Interviewer: Let's set out the two sequences first, then the site. The target is a HesB/YadR/YfhF-family protein from Actinomycetes, possibly one domain of it: MLTISESAAEVIKLVLVGGDSSEGSGLRIAPAGDGLQASIASAPEATDQVVEASGIRVFLEEQVAQLLDDKTLDAERDANGELALAVRD
The binder is a nanobody, and this is the starting design: QVQLVESGGGLVRTGGSLRLSCAASGSISSLYESKWYRQAPGLQREWIATILNNVNKRYASSVEGRFTGSRENEETVYLYLNNLEPEDTAVYYCEVTELLTRRSYWGQGTQVTVSS

Modelled complex:
């Protein structure tokens, strides 16, 4: 199962609060070409794995859930304050 | 390939206003952070704004209170330029960085010219 760090949860909270998100919204991660894509979703798809941490939800597309098993979703901020999400082992 | 297109520049008198836009001409992740920069001839490029969404925004002190960024939808960001002064004359650039992939995209810039 994907682990969500506290810093990543804080970034996701910022994204959800500032967007046009409804109750039950979360960050959805799905395949996109050769990589992954993240978006705001109002609800998980039927086969998504739902991961909850620190008051937020992440919805993992079925194949992505397998791909990210035992990984950590983390966040970083560079010297200029630029935000990024990162998947780590 | 995704291309960013800035628009809305032009010639305006001192004290005037413009709305710049930055829009993707392709599909990008809806989860991105955008930045605005400007560069006057012979000067270094200057960061002026960072916009994550309509709540989380930062501005350079040189433009704070006069410039306001907003996110219209998942594909379009605006920068409102108010109370323009001749020293605001520059080419304005938009950069978008996707949060998960870390891909960055740049536009070609839009000219803003502020006359006395």
């Amino acid at each position: 199962m994907l682990t969500i760090s506290e810093s990543a949860a804080e970034v996701i909270k910022l994204v959800l609060v500032g967007g046009d998100s409804s109750e039950g919204s979360g960050l959805r991660i799905a395949p996109a070409g050769d990589g992954l894509q993240a978006s705001i979703a109002s609800a998980p798809e039927a086969t998504d794995q739902v991961v909850e941490a620190s008051g937020i939800r992440v919805f993992l597309e079925e194949q992505v859930a397998q791909l990210l098993d035992d990984k950590t979703l983390d966040a970083e901020r560079d010297a200029n304050g630029e935000l990024a999400l990162a998947v780590r082992d | 390939q995704v291309q960013l297109v800035e628009s809305g520049g032009g010639l305006v008198r001192t004290g005037g206003s413009l709305r710049l836009s930055c829009a993707a001409s392709g599909s990008i992740s809806s989860l991105y952070e955008s930045k605005w920069y400007r560069q006057a001839p012979g000067l270094q490029r200057e960061w002026i704004a960072t916009i994550l969404n309509n709540v989380n925004k930062r501005y350079a002190s040189s433009v704070e209170g006069r410039f306001t960024g907003s996110r219209e939808n998942e594909e379009t960001v605006y920068l409102y330029l108010n109370n323009l002064e001749p020293e605001d004359t520059a080419v304005y650039y938009c950069e978008v960085t996707e949060l998960l992939t870390r891909r960055s995209y740049w536009g070609q810039g839009t000219q803003v010219t502020v006359s006395s």

Interviewer: Where does the binder sit, and how solid is the evidence?

Designer: Structures and binding outcomes alike are computed from models of the two proteins together; nothing here is measured. Numbering simply runs along each chain. The site is a largely greasy face of the target, including Val15, Leu27, Leu36, Ala38, Leu83 and Leu85, with acidic Glu76 and Glu82 among them. In the starting model, the binder's CDR1 and CDR3 cover much of the greasy surface. Its Leu31 and Leu100 both pack on the target's Ala38, and its Leu99 pairs backbone to backbone with the target's Leu85. Its Lys35 and Arg102 form salt bridges with the target's Glu82 and Glu76. From CDR2, Leu52 packs on the target's Val15.

Interviewer: The starting design is our first parent. Round one puts lysine in place of Ser30, a CDR1 residue that only grazes the target's Ala38, Ser39 and Ile40. Is the substitution predicted to weaken binding?

Designer: Yes, it is, so the parent stays. The model can't settle on a position for Lys30. Probably the long, charged chain finds no partner beside these residues.

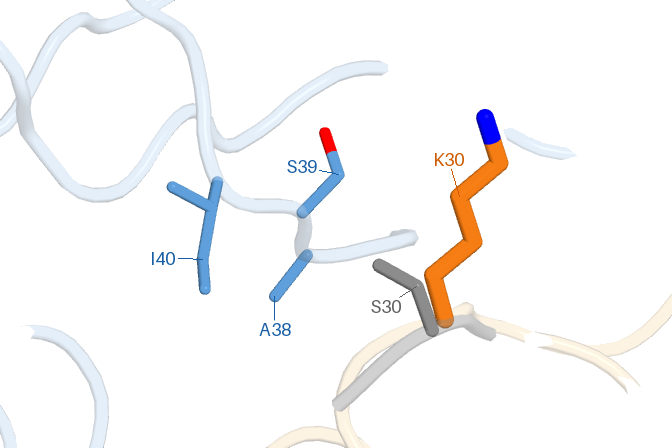
Lysine in place of Ser30, with the old side chain in gray, the new one in orange and the target's Ala38, Ser39 and Ile40 in blue. The close-ups each come from a single predicted structure, whose polar contacts are dashed; only those that persist from model to model count as bonds in the text.

Interviewer: The next round puts arginine in place of the same Ser30, with its light contacts on Ala38, Ser39 and Ile40. Is predicted binding better after that, or not?

Designer: Not. It's predicted to be worse, and the parent is unchanged. Arg30 has no reliable placement either. Like lysine, it brings bulk and positive charge to a spot with no evident partner for them.

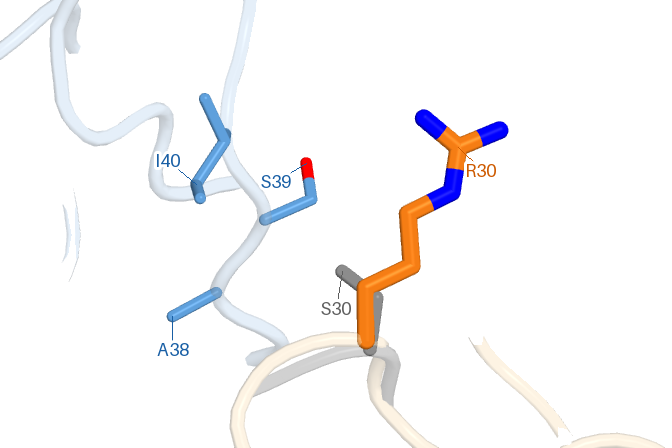
Arginine in place of Ser30, near the target's Ala38, Ser39 and Ile40.

Interviewer: Now CDR2. I'm deciding whether to order the variant with isoleucine in place of Leu52, which packs on the target's Val15. Is it predicted to bind better or worse than the parent?

Designer: Worse; predicted binding drops sharply, and Leu52 stays. The model gives no dependable position for Ile52. Both side chains are greasy and equal in size, so the likely issue is shape: isoleucine branches closer to the backbone.

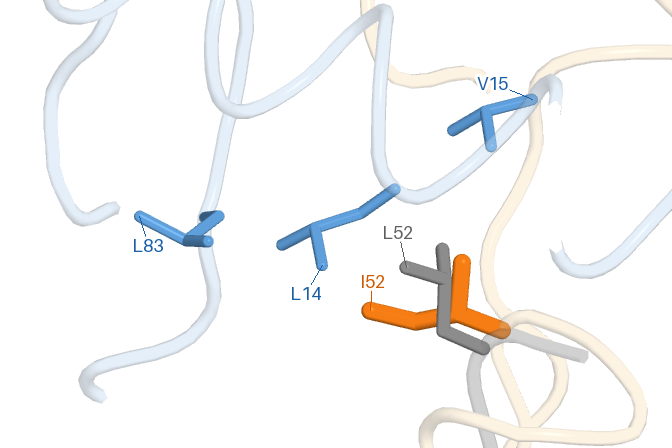
Isoleucine in place of Leu52, near the target's Leu14, Val15 and Leu83.

Interviewer: This round has two substitutions in CDR1: methionine in place of Leu31, which packs on the target's Val15, Leu27 and Ala38, and methionine in place of Lys35, which packs on Glu82 and forms a salt bridge with it. In the computational model, do they tighten or loosen the complex?

Designer: Neither; the predicted strength is about the same, and the parent is kept. Met31 holds the old contacts and adds Ser39. Met35 still packs on Glu82 but, being uncharged, loses the salt bridge. That bridge may therefore matter less than it looks, though a paired change can't prove it.

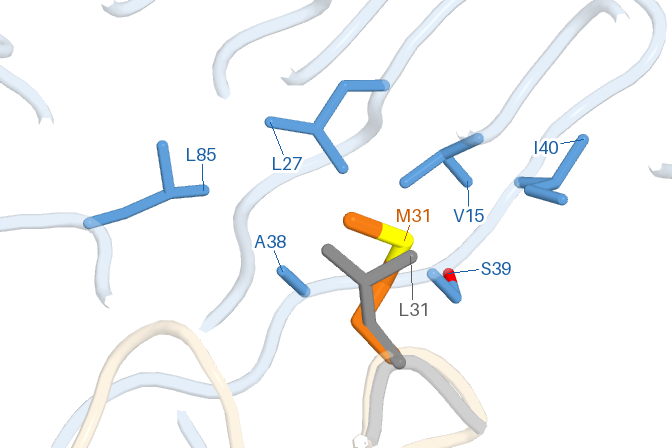
Methionine in place of Leu31, near the target's Val15, Leu27, Ala38 and Ser39.

Interviewer: Back to Leu52 and its packing on the target's Val15. I'd like to know whether phenylalanine there is predicted to improve or spoil binding.

Designer: It's predicted to spoil it, by a large margin, so leucine remains in the parent. Phe52 has no trustworthy placement. The flat aromatic ring is bulkier than leucine, and the space may not accommodate it.

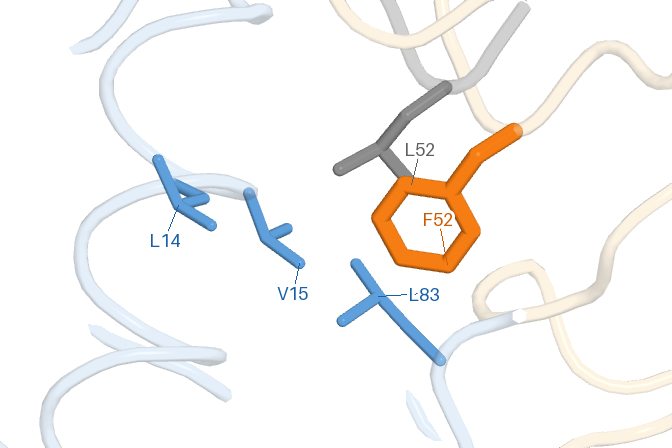
Phenylalanine in place of Leu52, near the target's Leu14, Val15 and Leu83.

Interviewer: Also in CDR2, Val55 packs on the target's Gly18. Would the variant with isoleucine in place of Val55 be preferred over the parent, going by the predictions?

Designer: No; neither is predicted to bind better, and the parent stands. Ile55 keeps Gly18 and reaches Val17 as well, as a slightly larger greasy side chain might. The added contact brings no predicted gain.

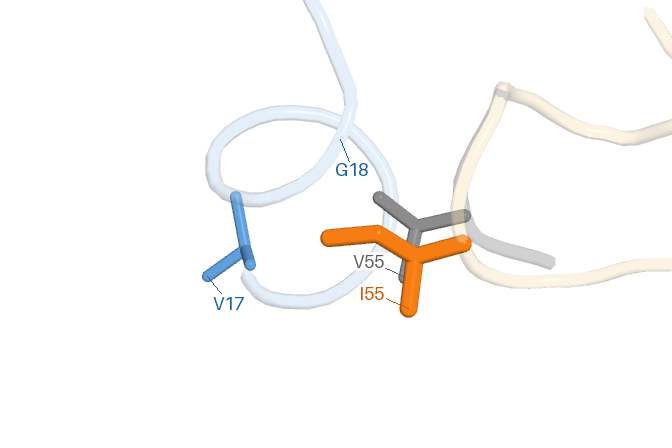
Isoleucine in place of Val55, near the target's Val17 and Gly18.

Interviewer: Another double: glutamine in place of Asn56 in CDR2, which lightly touches the target's Leu14, and serine in place of Thr97 in CDR3, which hydrogen-bonds to Glu82. Is the pair predicted to weaken binding?

Designer: Yes, severely, and neither change is carried forward. Neither new side chain is placed with confidence. Both swaps keep the side chains polar, so the chemistry doesn't account for so large a drop, and the round can't say which one is responsible.

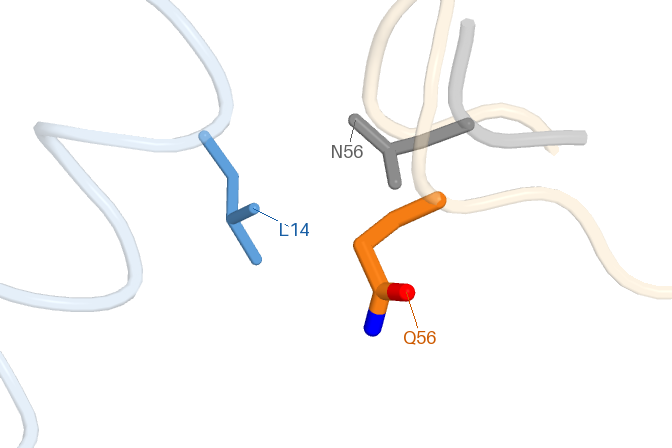
Glutamine in place of Asn56, near the target's Leu14.

Interviewer: Lys35 again, which packs on the target's Glu82 and bridges to it. Is predicted binding better after asparagine replaces it, or not?

Designer: Better, yes, and this variant becomes the new parent. Asn35 still packs on Glu82 without the salt bridge. Nearby, the binder's Glu33 now packs on the target's Leu83, and its Leu99 on Leu85. A shorter, neutral side chain may simply suit this spot better than a long charged one.

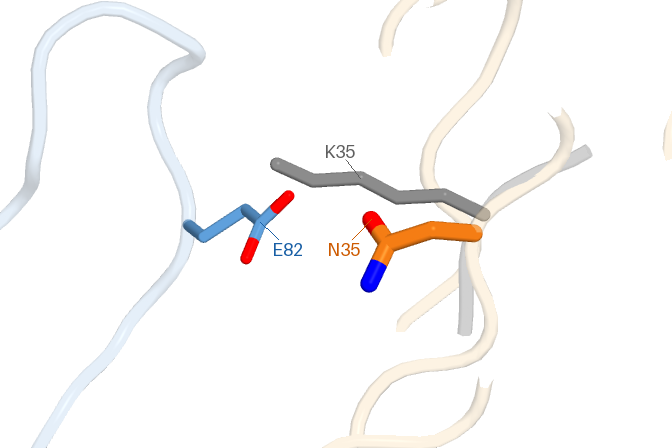
Asparagine in place of Lys35, beside the target's Glu82.

Interviewer: On that new parent, I'm deciding whether to order glutamate in place of Ser29, a CDR1 residue whose side chain hydrogen-bonds to the backbone of the target's Ala38. Is it predicted to bind better or worse?

Designer: Better; the predicted improvement is large, and this is now the parent. Yet Glu29 itself only skims Gln37, Ala38 and Ser39. Around it, Ser30 gains a hydrogen bond to Gln37, Leu31 pairs backbone to backbone with Ala38 but loses its packing there and on Leu27, and Arg102 switches its salt bridge from Glu76 to Asp78. These mixed changes don't explain the size of the gain.

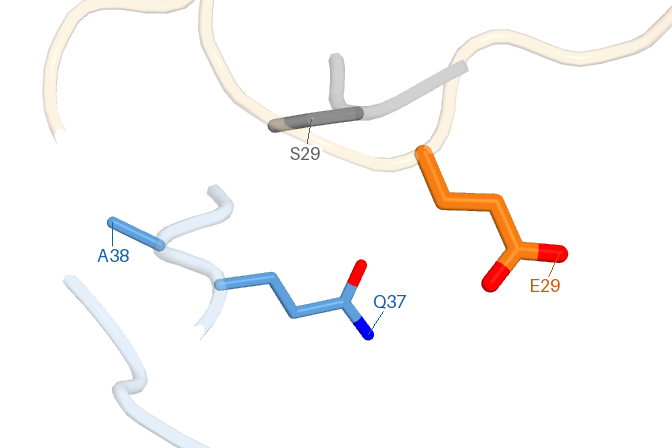
Glutamate in place of Ser29, near the target's Gln37 and Ala38.

Interviewer: Two more CDR1 substitutions: threonine in place of Glu29, with its light contacts, and alanine in place of Glu33. Glu33 packs on the target's Leu83 and hydrogen-bonds to its backbone, but sits near the like-charged Glu82. Does the model show a tighter or looser complex?

Designer: Looser, so both glutamates stay. Thr29 gains a hydrogen bond to Gln37, while Ala33 has no lasting contact with the target. Alanine's small, nonpolar side chain can't replace the lost hydrogen bond, which may contribute, but the two effects aren't separated.

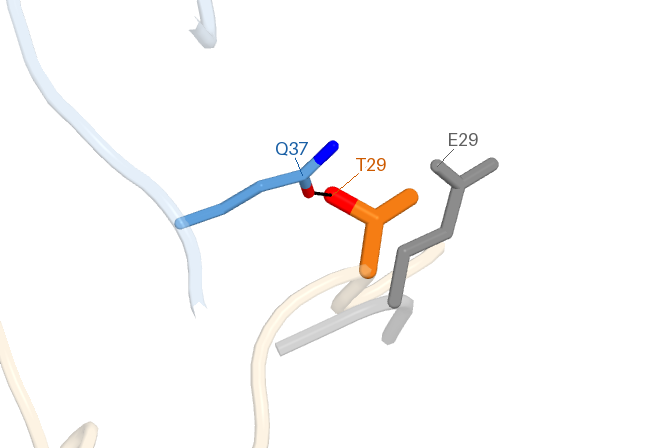
Threonine in place of Glu29, near the target's Gln37.

Interviewer: The next pair is arginine in place of Ser30, now hydrogen-bonded to the target's Gln37, and methionine in place of Leu99 in CDR3, which packs on Leu83 and Leu85 and pairs with Leu85's backbone. Are they predicted to improve or spoil binding?

Designer: To spoil it; the parent is retained. Met99 keeps all of Leu99's listed contacts. Arg30 packs on Ser39 and pairs backbone to backbone with Ala38, but the bond to Gln37 is gone. The contacts don't settle which change does the harm.

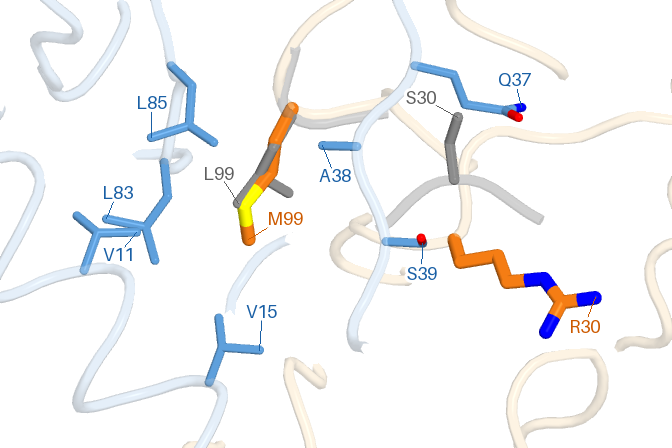
Arginine in place of Ser30 and methionine in place of Leu99, near the target's Ala38, Ser39, Leu83 and Leu85.

Interviewer: Here asparagine replaces Glu33, with its Leu83 contacts and its neighbor Glu82, while lysine returns in place of Asn35, which barely meets Glu82. Would this variant be preferred over the parent?

Designer: No, the parent is predicted to bind better and remains in place. Lys35 forms a salt bridge with the target's Asp78, as opposite charges can, but Asn33 only brushes Leu83. Elsewhere, Leu52 loses its packing on Leu14, and Arg58 its packing on Gly81. The new bridge evidently doesn't make up the difference.

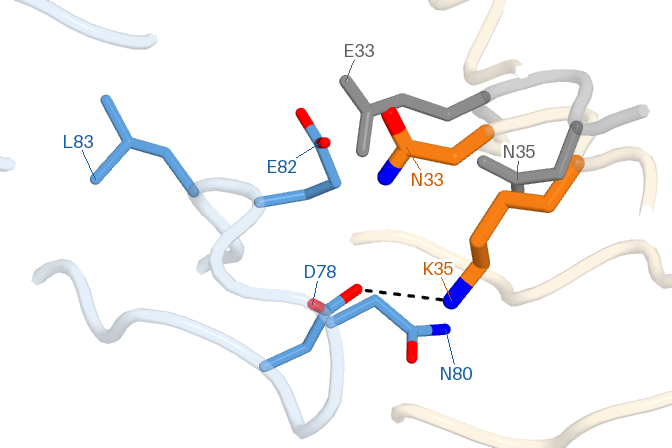
Asparagine in place of Glu33 and lysine in place of Asn35, near the target's Asp78, Glu82 and Leu83.

Interviewer: Asparagine in place of Glu33 comes back, this time with tyrosine in place of Asn56. In this parent, Asn56 packs on the target's Leu14 and hydrogen-bonds to its backbone. Is the pair predicted to weaken binding?

Designer: No, it's predicted to strengthen it, and the double variant becomes the parent. Asn33 keeps the hydrogen bond to Leu83's backbone and packs on Glu82. Tyr56 packs on Leu14, Gly81 and Leu83, and hydrogen-bonds to Gly81's backbone. Two plausible contributions are the loss of a negative charge near Glu82 and the broad aromatic ring, but their shares are unknown.

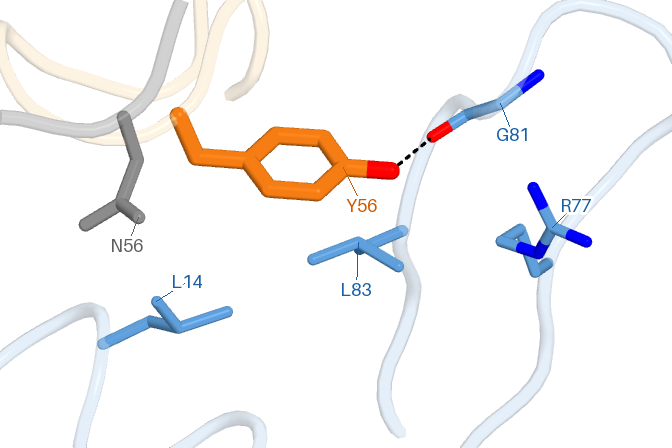
Tyrosine in place of Asn56, near the target's Leu14, Gly81 and Leu83.

Interviewer: From that parent, alanine replaces Thr50 in CDR2, which packs on the target's Glu82, and serine replaces Thr97, which now touches Glu82 only lightly. Is predicted binding better, or not?

Designer: Not better; it's about the same, and the parent carries on. Ala50 and Ser97 both make just slight contact with Glu82. Asn33 gains a hydrogen bond to Glu82, while Tyr56 loses its packing on Gly81. Smaller side chains seem tolerable here, at least as a pair.

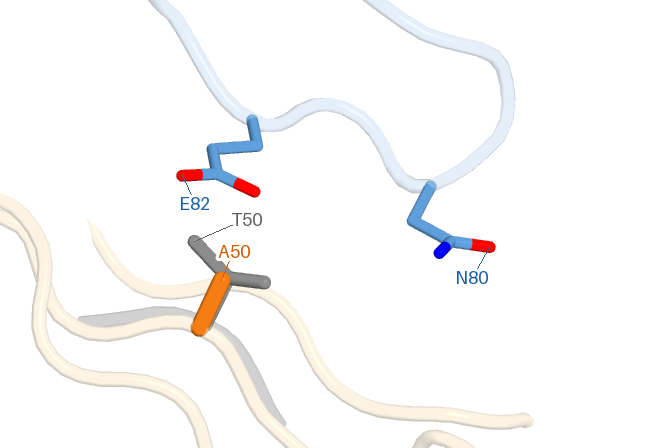
Alanine in place of Thr50, near the target's Asn80 and Glu82.

Interviewer: I'm deciding whether to order methionine in place of Leu31 alone. Leu31 now packs on the target's Val15, Ala38, Ser39 and Ile40 and pairs with Ala38's backbone. Is the variant predicted to be better or worse than the parent?

Designer: Worse; predicted binding drops, and Leu31 stays. Met31 keeps that packing and adds Leu27, but the backbone pairing with Ala38 disappears. That loss may matter more than the extra greasy contact.

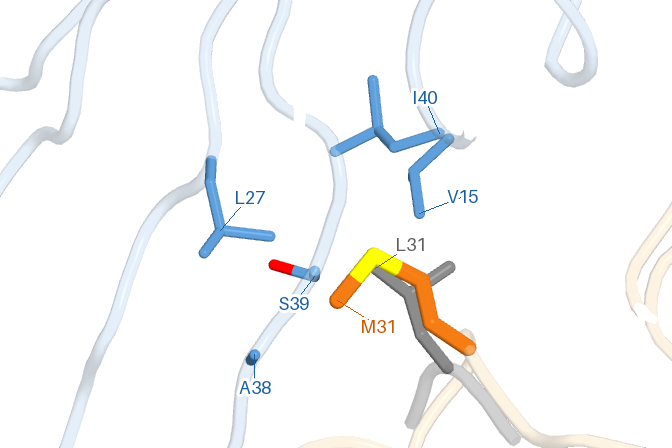
Methionine in place of Leu31, near the target's Val15, Leu27, Ala38, Ser39 and Ile40.

Interviewer: Tyrosine in place of Leu52 is next. In this parent, Leu52 has only slight contact with the target's Val15 and Leu83. Does the model predict a tighter or looser complex?

Designer: Looser, so leucine is kept. Tyr52 actually packs on both Val15 and Leu83, but the neighboring Asn53 loses its hydrogen bond to Leu14's backbone. The larger ring may gain its own contacts at its neighbors' expense.

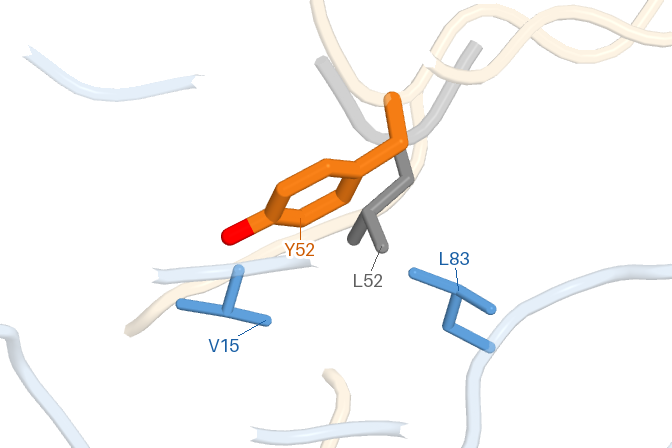
Tyrosine in place of Leu52, near the target's Val15 and Leu83.

Interviewer: Arginine in place of Ser30 now gets a trial on its own in this parent, where Ser30 lightly touches the target's Gln37 and Ala38. Is it predicted to improve or spoil binding?

Designer: It seems to do neither, and the parent keeps its serine. Arg30 makes only passing contact with Ala38. The charge again finds no clear partner, though here that carries no predicted cost.

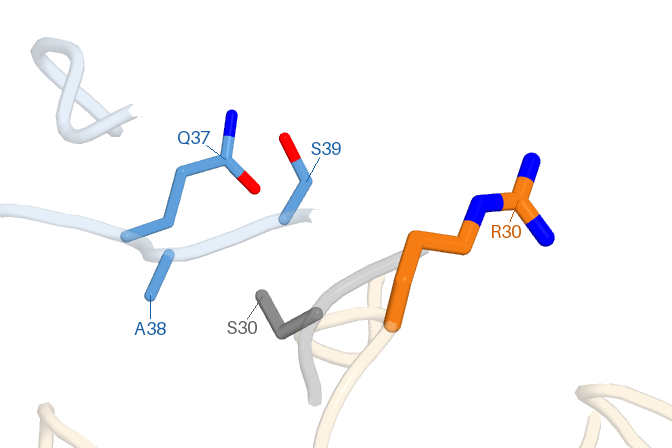
Arginine in place of Ser30, near the target's Gln37, Ala38 and Ser39.

Interviewer: And threonine in place of Ser30, with the same light contacts on Gln37 and Ala38? Would that be preferred over the parent?

Designer: No; neither is predicted to bind better, and the parent holds. Thr30 has slight contact with Ala38 and Ser39. It's a small polar side chain much like serine, so little change is unsurprising.

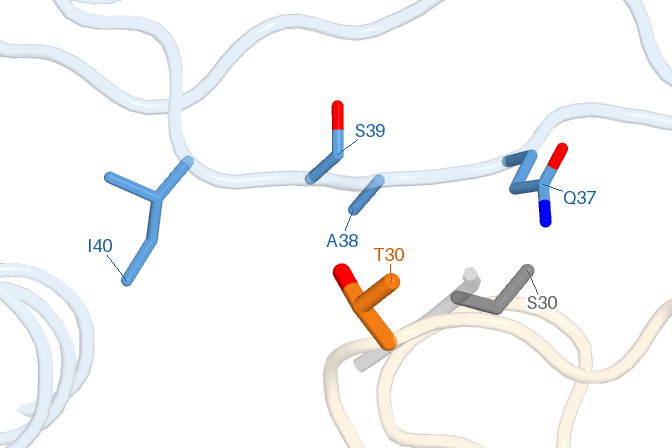
Threonine in place of Ser30, near the target's Gln37, Ala38, Ser39 and Ile40.

Interviewer: Then aspartate in place of Leu99, which packs on the target's Ala84 and Leu85 and pairs with Leu85's backbone. Is that predicted to weaken binding?

Designer: Yes, drastically, and the parent is unchanged. The model has no convincing position for Asp99. A negative charge is a poor substitute for a greasy side chain against alanine and leucine.

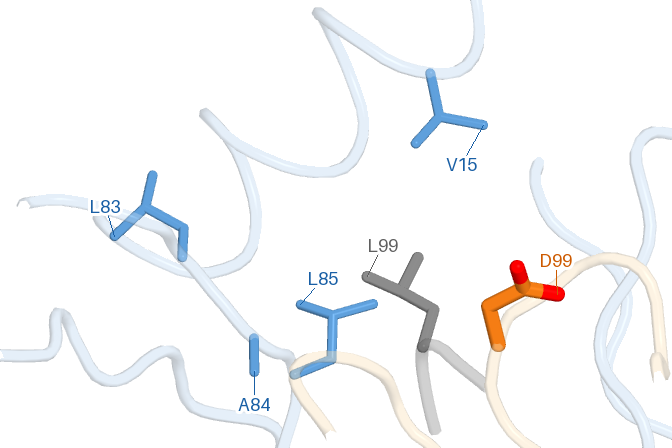
Aspartate in place of Leu99, near the target's Val15, Leu83, Ala84 and Leu85.

Interviewer: So which design finishes on top?

Designer: The parent from the round that introduced Asn33 and Tyr56 is the overall best. It differs from the start by Glu29, Asn33, Asn35 and Tyr56, and its predicted binding is far better than the starting design's: QVQLVESGGGLVRTGGSLRLSCAASGSIESLYNSNWYRQAPGLQREWIATILNNVYKRYASSVEGRFTGSRENEETVYLYLNNLEPEDTAVYYCEVTELLTRRSYWGQGTQVTVSS

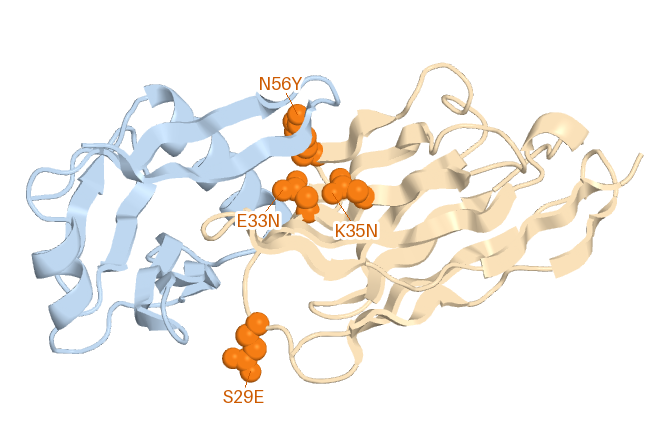
The whole final complex, with the target in pale blue, the binder in pale orange and the side chains that differ from the start as orange spheres.

Interviewer: What does this target want from a binder?

Designer: The predictions favor greasy side chains over its greasy face. Leu31 and Leu100 cover the Ala38 region, and Leu99 sits against Ala84 and Leu85. Aspartate at 99 is strongly disfavored; methionine there has only been tried alongside another change. At 52, leucine is predicted to beat isoleucine, phenylalanine and tyrosine, so greasiness or extra contact isn't enough. Val55 can become isoleucine without predicted gain or loss.

Near the target's Glu82, modest neutral polar side chains look best. Asn35 is predicted to beat lysine in the starting design, despite losing a salt bridge. Asn33 keeps a hydrogen bond to Leu83's backbone without adding negative charge, but its own benefit is unproven, because it arrived with Tyr56. That tyrosine offers a broad ring and a hydrogen bond to Gly81's backbone.

Glu29 brings the largest predicted gain of any single substitution, for reasons its contacts don't reveal. Position 30 makes little use of a positive charge: lysine and arginine look harmful in the starting design, while arginine is neutral in the final one. Farther out, Arg102 and Arg103 pair with the target's acidic Glu76 and Asp34 in the final model, though neither arginine has been varied.

So the predictions favor protecting the leucines, keeping side chains near Glu82 neutral and compact, and not judging a substitution by its count of new contacts.